# Side-chain replacements in a nanobody against a DUF3006 protein

The target was a DUF3006 domain-containing protein from Halobacteria, possibly one domain of a longer chain. The binding site combined an arginine-rich helix with neighbouring strands and loops bearing several acidic residues.

Target sequence: MSDGTYTATVDRIEEGIAVCLLESEGEVIDERRLDAGELPDDCGEGTVLEIELRNDEVVALTPDRGESERRRERAQSRFDRLSRRPDEER

Starting nanobody sequence: QVQLVEYGGGSVQAGGYLRLSCVASGSISGINAMGWYRQAPGKERELVASILKDGSTNYADSVKGRFTISRDNAKNTVYLQMNSLKPEDTAVYYCAALWGPGLDEAYWGQGTQVTVSS

Backbone model:
């Protein structure tokens, strides 16, 4: 992966290992496995991080609490929309 | 591609309970939210409960306090515990998943019948 900062989601935490999915342009493009102890406070499963890579290694993790909130709201809106007209959306 | 399969449907008497499960397979790392819908004959499909990857939940008013949605992240399975069932809960129950960072894709299970008799 090129050096830089990537949006990522904590996909799951299993046995002390966090699997983070790196995103670009709305798509998952890679993943990184991190010691869960390295995650910022309040960054559990389903939260959004900015991950800085240097020489293909994670060198910084920054929570993106705003994007986490926006994604929660978007998910609820999508569920509500599908509830009203799941079979009749055109 | 994501596939969803529902289990646990059946017939019970009013006041009884059932536990539905929805098992996801395929490109499951991209699933960011899951939910349960139900559709009774002649009615529109309605959201029953939803759960986000971060564990936050939402419920329809008609089931709040009786139904509980939960998720086992290690098994990519979502459950719906249905207690104090009423005949009005009779419906086909569908699992749904929202996929991708933008939550733009929705996937549906084939549904499982729940029948609650008086």
């Amino acid at each position: 992966m090129s050096d830089g900062t990537y949006t990522a989601t904590v996909d799951r935490i299993e046995e002390g290992i966090a699997v983070c999915l790196l995103e670009s342009e709305g798509e998952v493009i890679d993943e990184r496995r991190l010691d869960a102890g390295e995650l910022p406070d309040d960054c559990g499963e389903g939260t959004v991080l900015e991950i800085e890579l240097r020489n293909d290694e994670v060198v910084a993790l920054t929570p993106d609490r705003g994007e986490s909130e926006r994604r929660r709201e978007r998910a609820q809106s999508r569920f509500d929309r599908l509830s009203r007209r799941p079979d009749e959306e055109r | 591609q994501v596939q969803l399969v529902e289990y646990g449907g059946g017939s019970v008497q009013a006041g009884g309970y059932l536990r539905l499960s929805c098992v996801a397979s395929g490109s499951i790392s991209g699933i960011n939210a899951m939910g349960w819908y139900r559709q009774a004959p002649g009615k529109e499909r309605e959201l029953v409960a939803s759960i986000l990857k971060d564990g936050s939940t939402n419920y329809a008013d008609s089931v709040k306090g009786r139904f509980t949605i939960s998720r086992d992240n290690a098994k990519n399975t979502v459950y719906l515990q249905m207690n104090s069932l009423k005949p009005e809960d009779t419906a086909v129950y569908y699992c749904a998943a929202l996929w991708g960072p933008g939550l733009d894709e929705a996937y549906w299970g084939q549904g499982t019948q729940v029948t609650v008799s008086s």

Every structure and binding outcome here was a computational prediction, not a measurement. Numbering runs sequentially along each chain and follows no antibody scheme. Each candidate was made from, and compared with, the incumbent, meaning the best design so far.

## L52A/K53R

Variant L52A/K53R had much lower predicted affinity than the starting design. In CDR2, the second binding loop, Leu52 had rested against target Arg72 and Ala75, whereas alanine made no lasting contact. Arg53 preserved lysine's salt bridge to target Asp11, so the lost packing seemed the likelier cause.

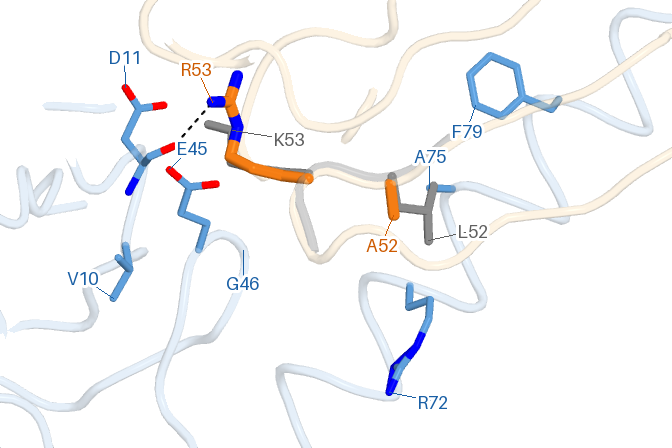
L52A/K53R, with old side chains gray, new ones orange, and target residues including Asp11, Arg72 and Ala75 blue. In every panel, a dashed line is a polar contact in that particular model; the text goes by what most predictions agree on, which may be fewer bonds.

## S50M/P101Y

Should the binder carry S50M/P101Y, its affinity was expected to fall. In CDR2, methionine added packing but gave up Ser50's hydrogen bond to target Gln76. In CDR3, Tyr101 lost proline's contact with target Glu23, reaching Glu25 and making a backbone hydrogen bond to Arg74 instead. Either exchange could have been costly.

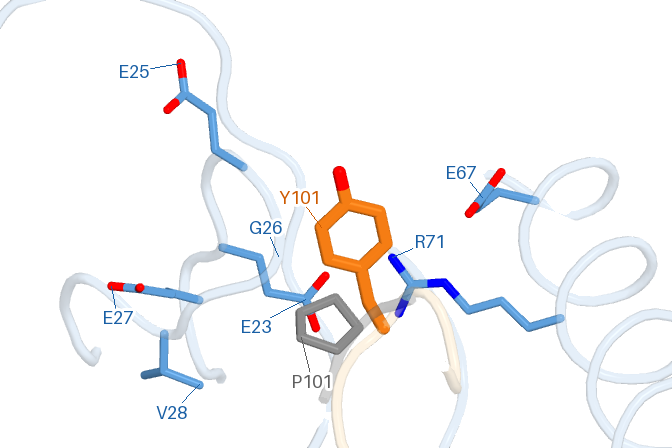
P101Y beside target Glu23, Glu25 and Gly26.

## P101D/G102D

The computed verdict on P101D/G102D was an impaired binder. Asp101 formed salt bridges with target Arg71 and Arg74 but approached the like-charged Glu67, while binder Asp102 found no steady partner. The backbone hydrogen bond from binder Asp104 to target Arg78 disappeared, suggesting that CDR3 sat less well.

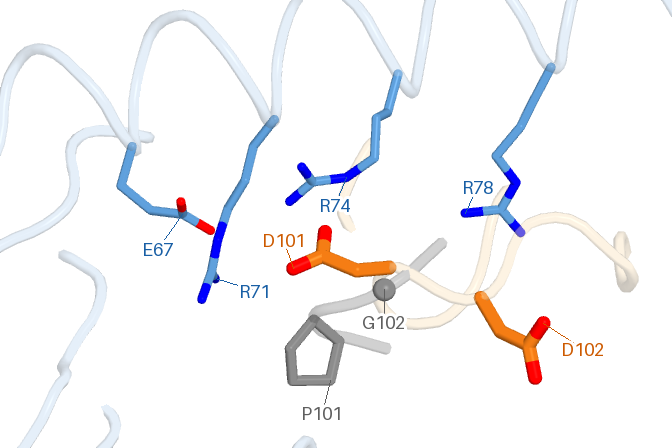
P101D/G102D near target Glu67, Arg71, Arg74 and Arg78, with the old binder overlaid on the new pose.

## A33Q/S56D

The modelled interaction suffered badly with A33Q/S56D. Ala33 in CDR1 had lain against target Phe79, and Ser56 in CDR2 had grazed target Arg72. The candidate could not be placed reliably, so crowding by glutamine remained only a guess.

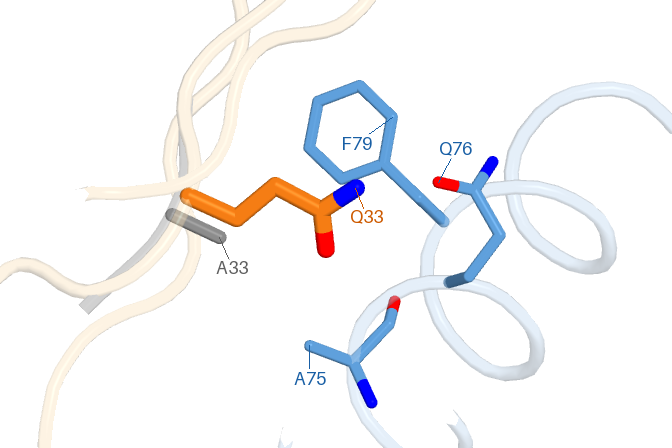
A33Q with target Ala75, Gln76 and Phe79.

## S29R/K53Y

With S29R/K53Y in place, predicted binding fell. Arg29 in CDR1 gained packing against target Leu21 and a salt bridge to Glu31. Tyr53, however, kept only the contact with target Gly46 and lost lysine's pairing with Asp11, for which the new bridge apparently did not compensate.

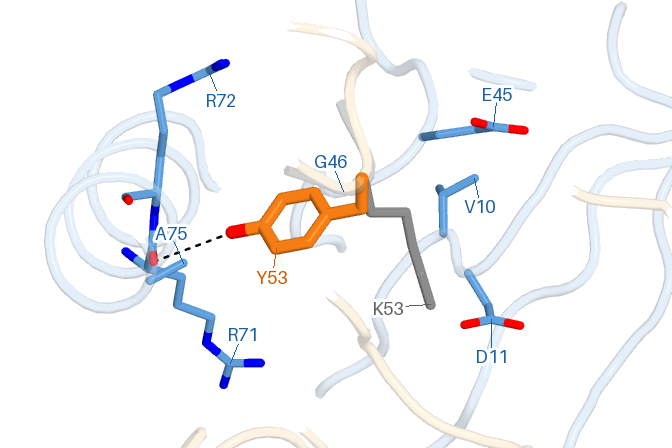
K53Y near target Asp11, Glu45 and Gly46.

## S56T/A106V

Variant S56T/A106V brought a predicted affinity gain and became the incumbent. Thr56, like serine, only brushed target Arg72. Val106 in CDR3 settled against target Leu82, which alanine had scarcely reached. That hydrophobic contact was a plausible explanation, although the replacements were not tested separately.

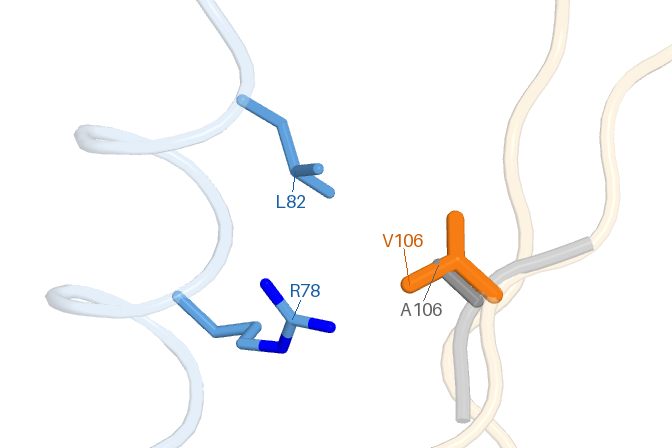
A106V beside target Arg78 and Leu82.

## A33G/L52Y

Variant A33G/L52Y had higher predicted affinity than the incumbent, and both replacements were carried forward. Tyr52 kept leucine's contacts with target Arg72 and Ala75 and added Arg71; aromatic rings often lie favorably along arginine side chains. Gly33 largely withdrew from target Phe79, but may have made room for the ring.

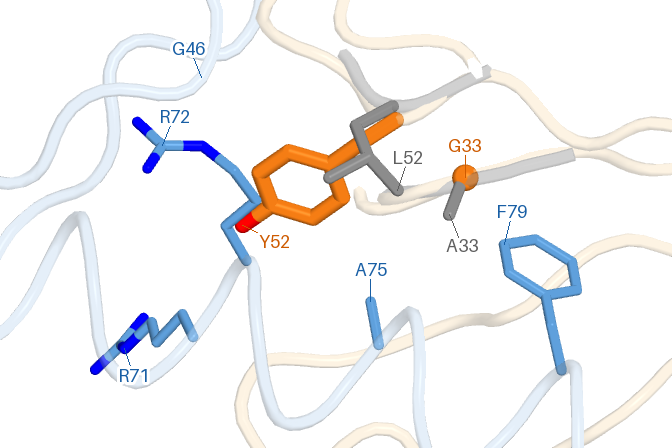
A33G/L52Y with target Arg71, Arg72, Ala75 and Phe79.

## M34L/Y52W

A binder carrying M34L/Y52W was expected to lose much of its affinity. Trp52 touched the same target residues as tyrosine, and Leu34 in CDR1, like methionine, only skimmed target Phe79. The contacts did not explain this result.

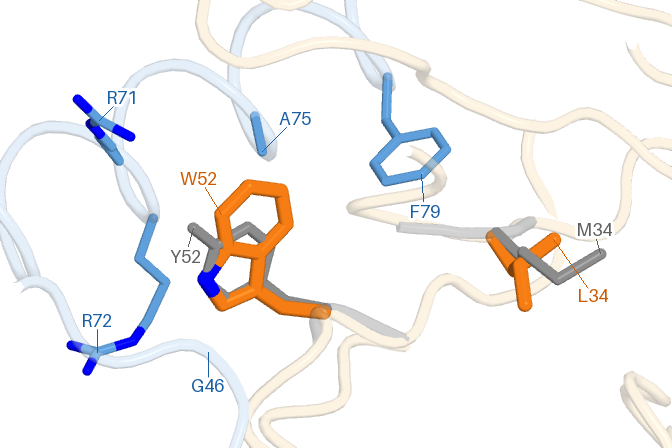
M34L/Y52W with target Arg71, Arg72, Ala75 and Phe79.

## G33A/Y52S

For G33A/Y52S, the prediction was a severely impaired binder. Ala33 recovered its contact with target Phe79, but Ser52 retained none of tyrosine's packing along the helix. As with the earlier alanine, the side chain at binder position 52 was probably too short.

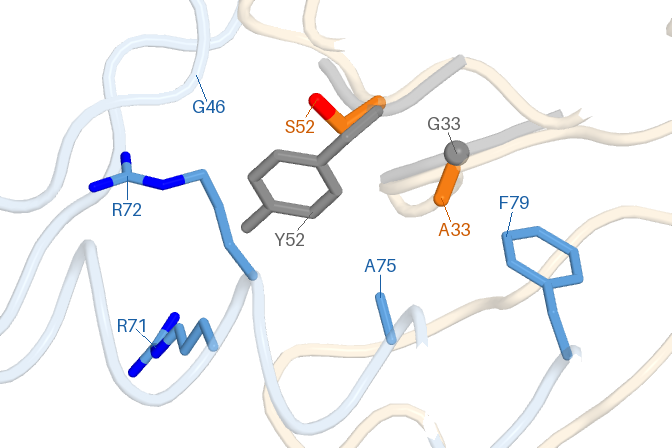
G33A/Y52S near target Arg71, Arg72, Ala75 and Phe79.

## G33I/Y52D

The computed interaction with the G33I/Y52D variant suffered greatly. Ile33 reached target Ala75, Gln76 and Phe79, but binder Leu98 lost target Ala75, and binder Asp52 touched only target Arg72, forming no salt bridge. New hydrogen bonds from binder Tyr37 and Lys53 seemingly could not offset the lost packing.

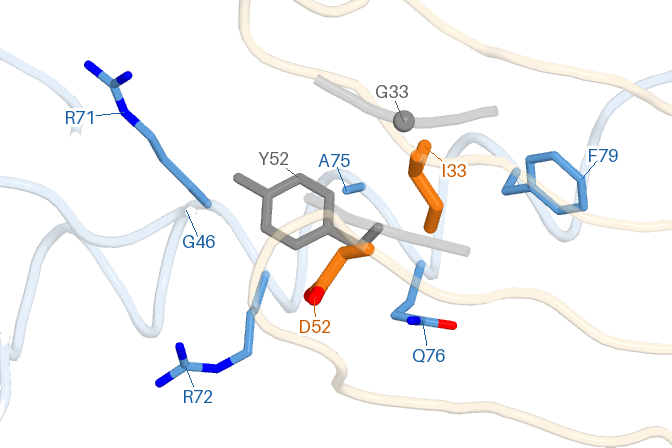
G33I/Y52D beside target Arg72, Ala75, Gln76 and Phe79.

## K53F/L103V

With K53F/L103V in place, modelled binding fell sharply. Phe53 lay toward target Ser68, Arg71 and Arg72, and the salt bridge to Asp11 was gone. Val103 in CDR3 kept leucine's packing partners but lost the backbone hydrogen bond to target Arg78. Either polar loss might have mattered.

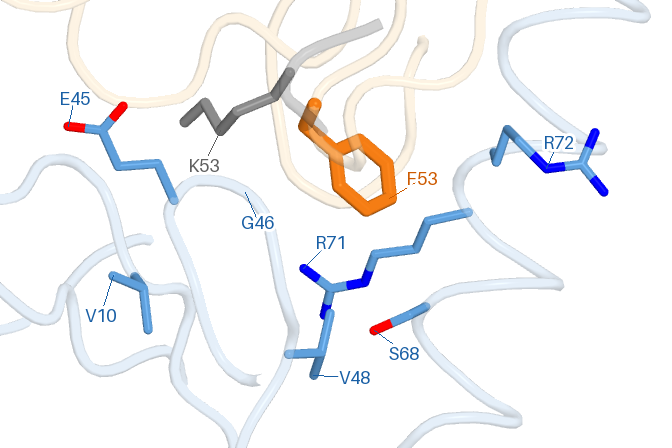
K53F with target Gly46, Ser68, Arg71 and Arg72.

## S29W/D54L

Variant S29W/D54L produced a large predicted affinity loss. Trp29 added contact with target Arg12, but Leu54 in CDR2 could not retain aspartate's salt bridge to target Arg72. Binder Lys53 also lost target Asp11, and binder Asn73 its hydrogen bond to target Glu45, suggesting wider disruption of the polar network.

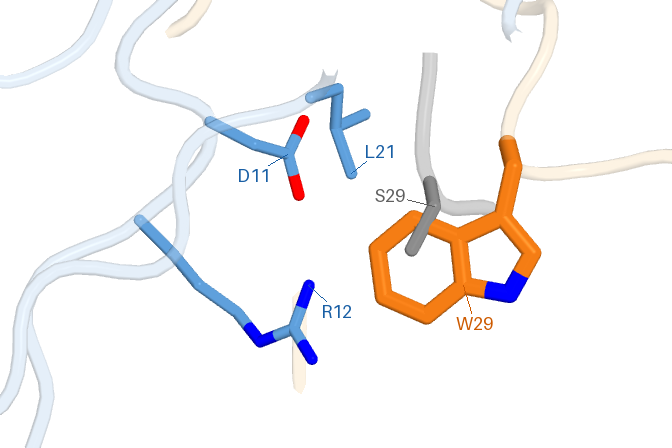
S29W near target Asp11, Arg12 and Leu21.

## G33P/D54A

Variant G33P/D54A had far lower computed affinity than the incumbent. Ala54 exchanged the salt bridge to target Arg72 for a backbone hydrogen bond with Glu45. Pro33 met target Ala75 and Phe79, while binder Leu98 and Leu47 respectively lost those contacts, so proline may simply have displaced existing packing.

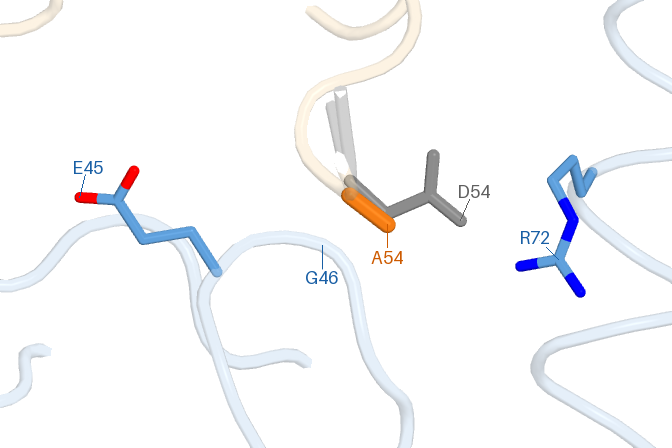
D54A beside target Glu45, Gly46 and Arg72.

## S50R/V106P

Should the binder carry S50R/V106P, its affinity was predicted to drop steeply. Arg50 gained a salt bridge to target Asp80, and binder Pro106 touched target Arg78 as well as Leu82. Yet binder Leu47 lost target Phe79. Arginine's bulk or proline's backbone constraint may have outweighed the additions.

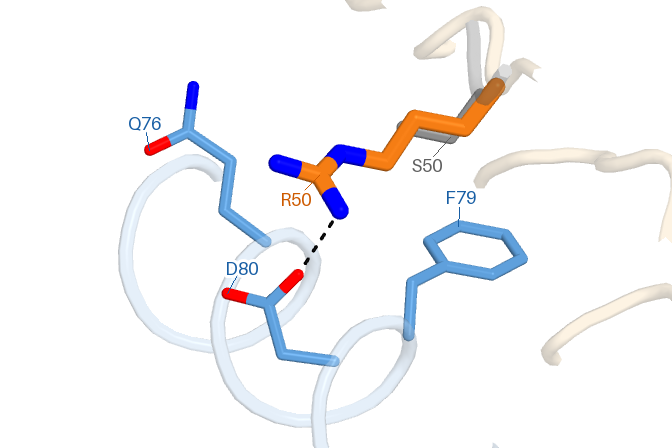
S50R with target Gln76, Phe79 and Asp80.

## S29F/G102L

The computed verdict on S29F/G102L was an improved binder, which became the incumbent. Phe29 extended serine's contact with target Leu21 across Asp11 and Arg12, while Leu102 in CDR3 reached target Gly26. Binder Lys53 and Asn73 gained hydrogen bonds to target Asp11 and Arg12 respectively, although the lysine also neared that arginine's positive charge. Broader coverage from either replacement probably helped.

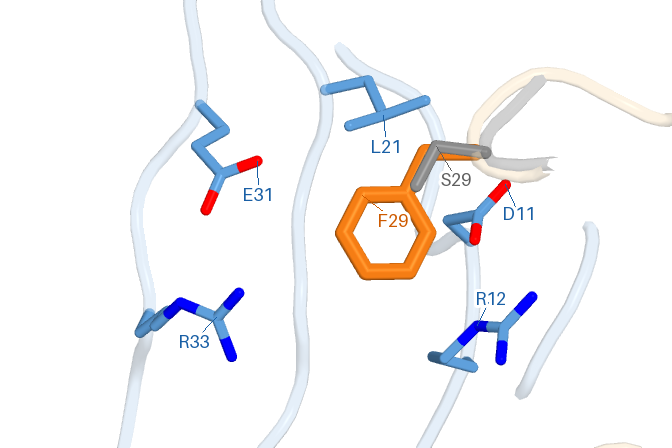
S29F beside target Asp11, Arg12 and Leu21.

## D54E/L98W

The predicted interaction suffered heavily with D54E/L98W. Glu54 preserved the salt bridge to target Arg72. Trp98 in CDR3 traded target Ala75 for Leu82, and binder Tyr37 stopped packing against target Phe79. CDR1 also lost contacts with target Asp11 and Leu21, so the larger side chains may have shifted the whole fit.

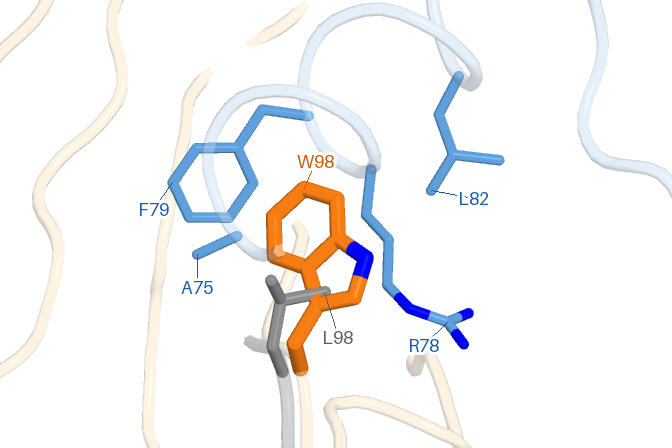
L98W with target Ala75, Arg78, Phe79 and Leu82.

## S50T/V106D

With S50T/V106D in place, predicted binding fell a long way. Thr50 kept serine's contacts, and Asp106 gained a salt bridge to target Arg78 but placed a charge against the hydrophobic Leu82. Binder Tyr52 also moved from target Arg71 toward Gln76. Either the charge or that rearrangement could have been responsible.

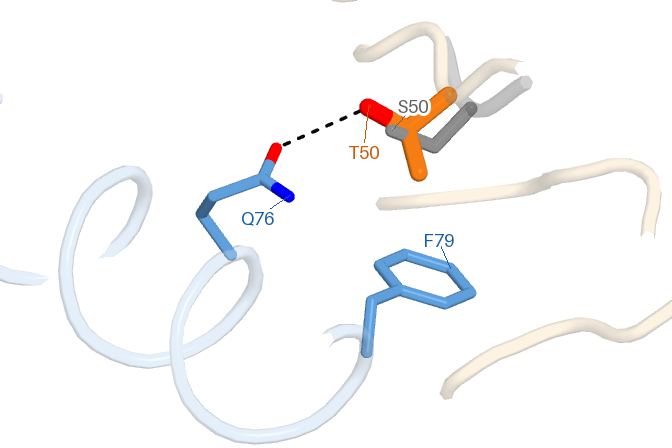
S50T near target Gln76 and Phe79.

## G35D/Y52F

Variant G35D/Y52F gave a large predicted affinity loss. Gly35 in CDR1 had lain just within reach of target Phe79, where aspartate would add bulk and charge, while Phe52 lacked tyrosine's hydroxyl. No trustworthy arrangement of the complex emerged, leaving the cause unresolved.

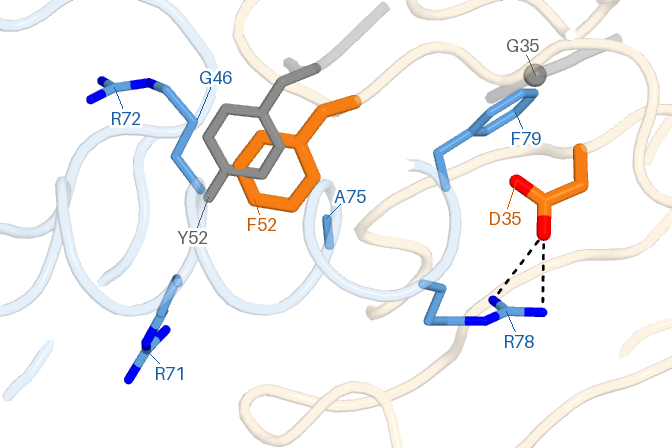
G35D/Y52F with target Arg71, Arg72, Ala75 and Phe79.

## The resulting design and the target's preferences

The best design carried S29F/A33G/L52Y/S56T/G102L/A106V. It was predicted to bind far better than the start, with a confidently modelled interface.

Final sequence: QVQLVEYGGGSVQAGGYLRLSCVASGSIFGINGMGWYRQAPGKERELVASIYKDGTTNYADSVKGRFTISRDNAKNTVYLQMNSLKPEDTAVYYCAALWGPLLDEVYWGQGTQVTVSS

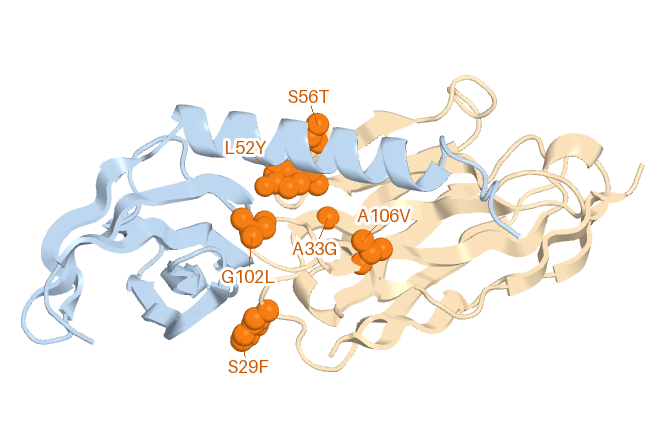
The final complex, with the target pale blue, the binder pale orange and side chains differing from the start as orange spheres.

The predictions favored hydrophobic cover over target Phe79 and Leu82, supplied by binder Tyr37, Leu47, Leu98, Val106 and Trp108. Further along the helix, they favored binder Tyr52, paired with Gly33, against target Arg71, Arg72 and Ala75. Over the strands and loops, they preferred binder Phe29 together with Leu102.

The favored designs also kept their polar anchors: salt bridges from binder Lys53 to target Asp11 and from binder Asp54 to target Arg72. In the final model, the small binder Ser50 hydrogen-bonded to target Gln76, and the CDR3 backbone to target Arg78.

The predictions argued against removing the charge at binder position 53 or 54, exchanging Tyr52, enlarging position 33, 50 or 98, or adding aspartates to CDR3. Because replacements always came in pairs, these single-position lessons remained inferences. New salt bridges repeatedly failed to rescue candidates that lost established contacts, whereas the predicted gains came with added packing around intact anchors.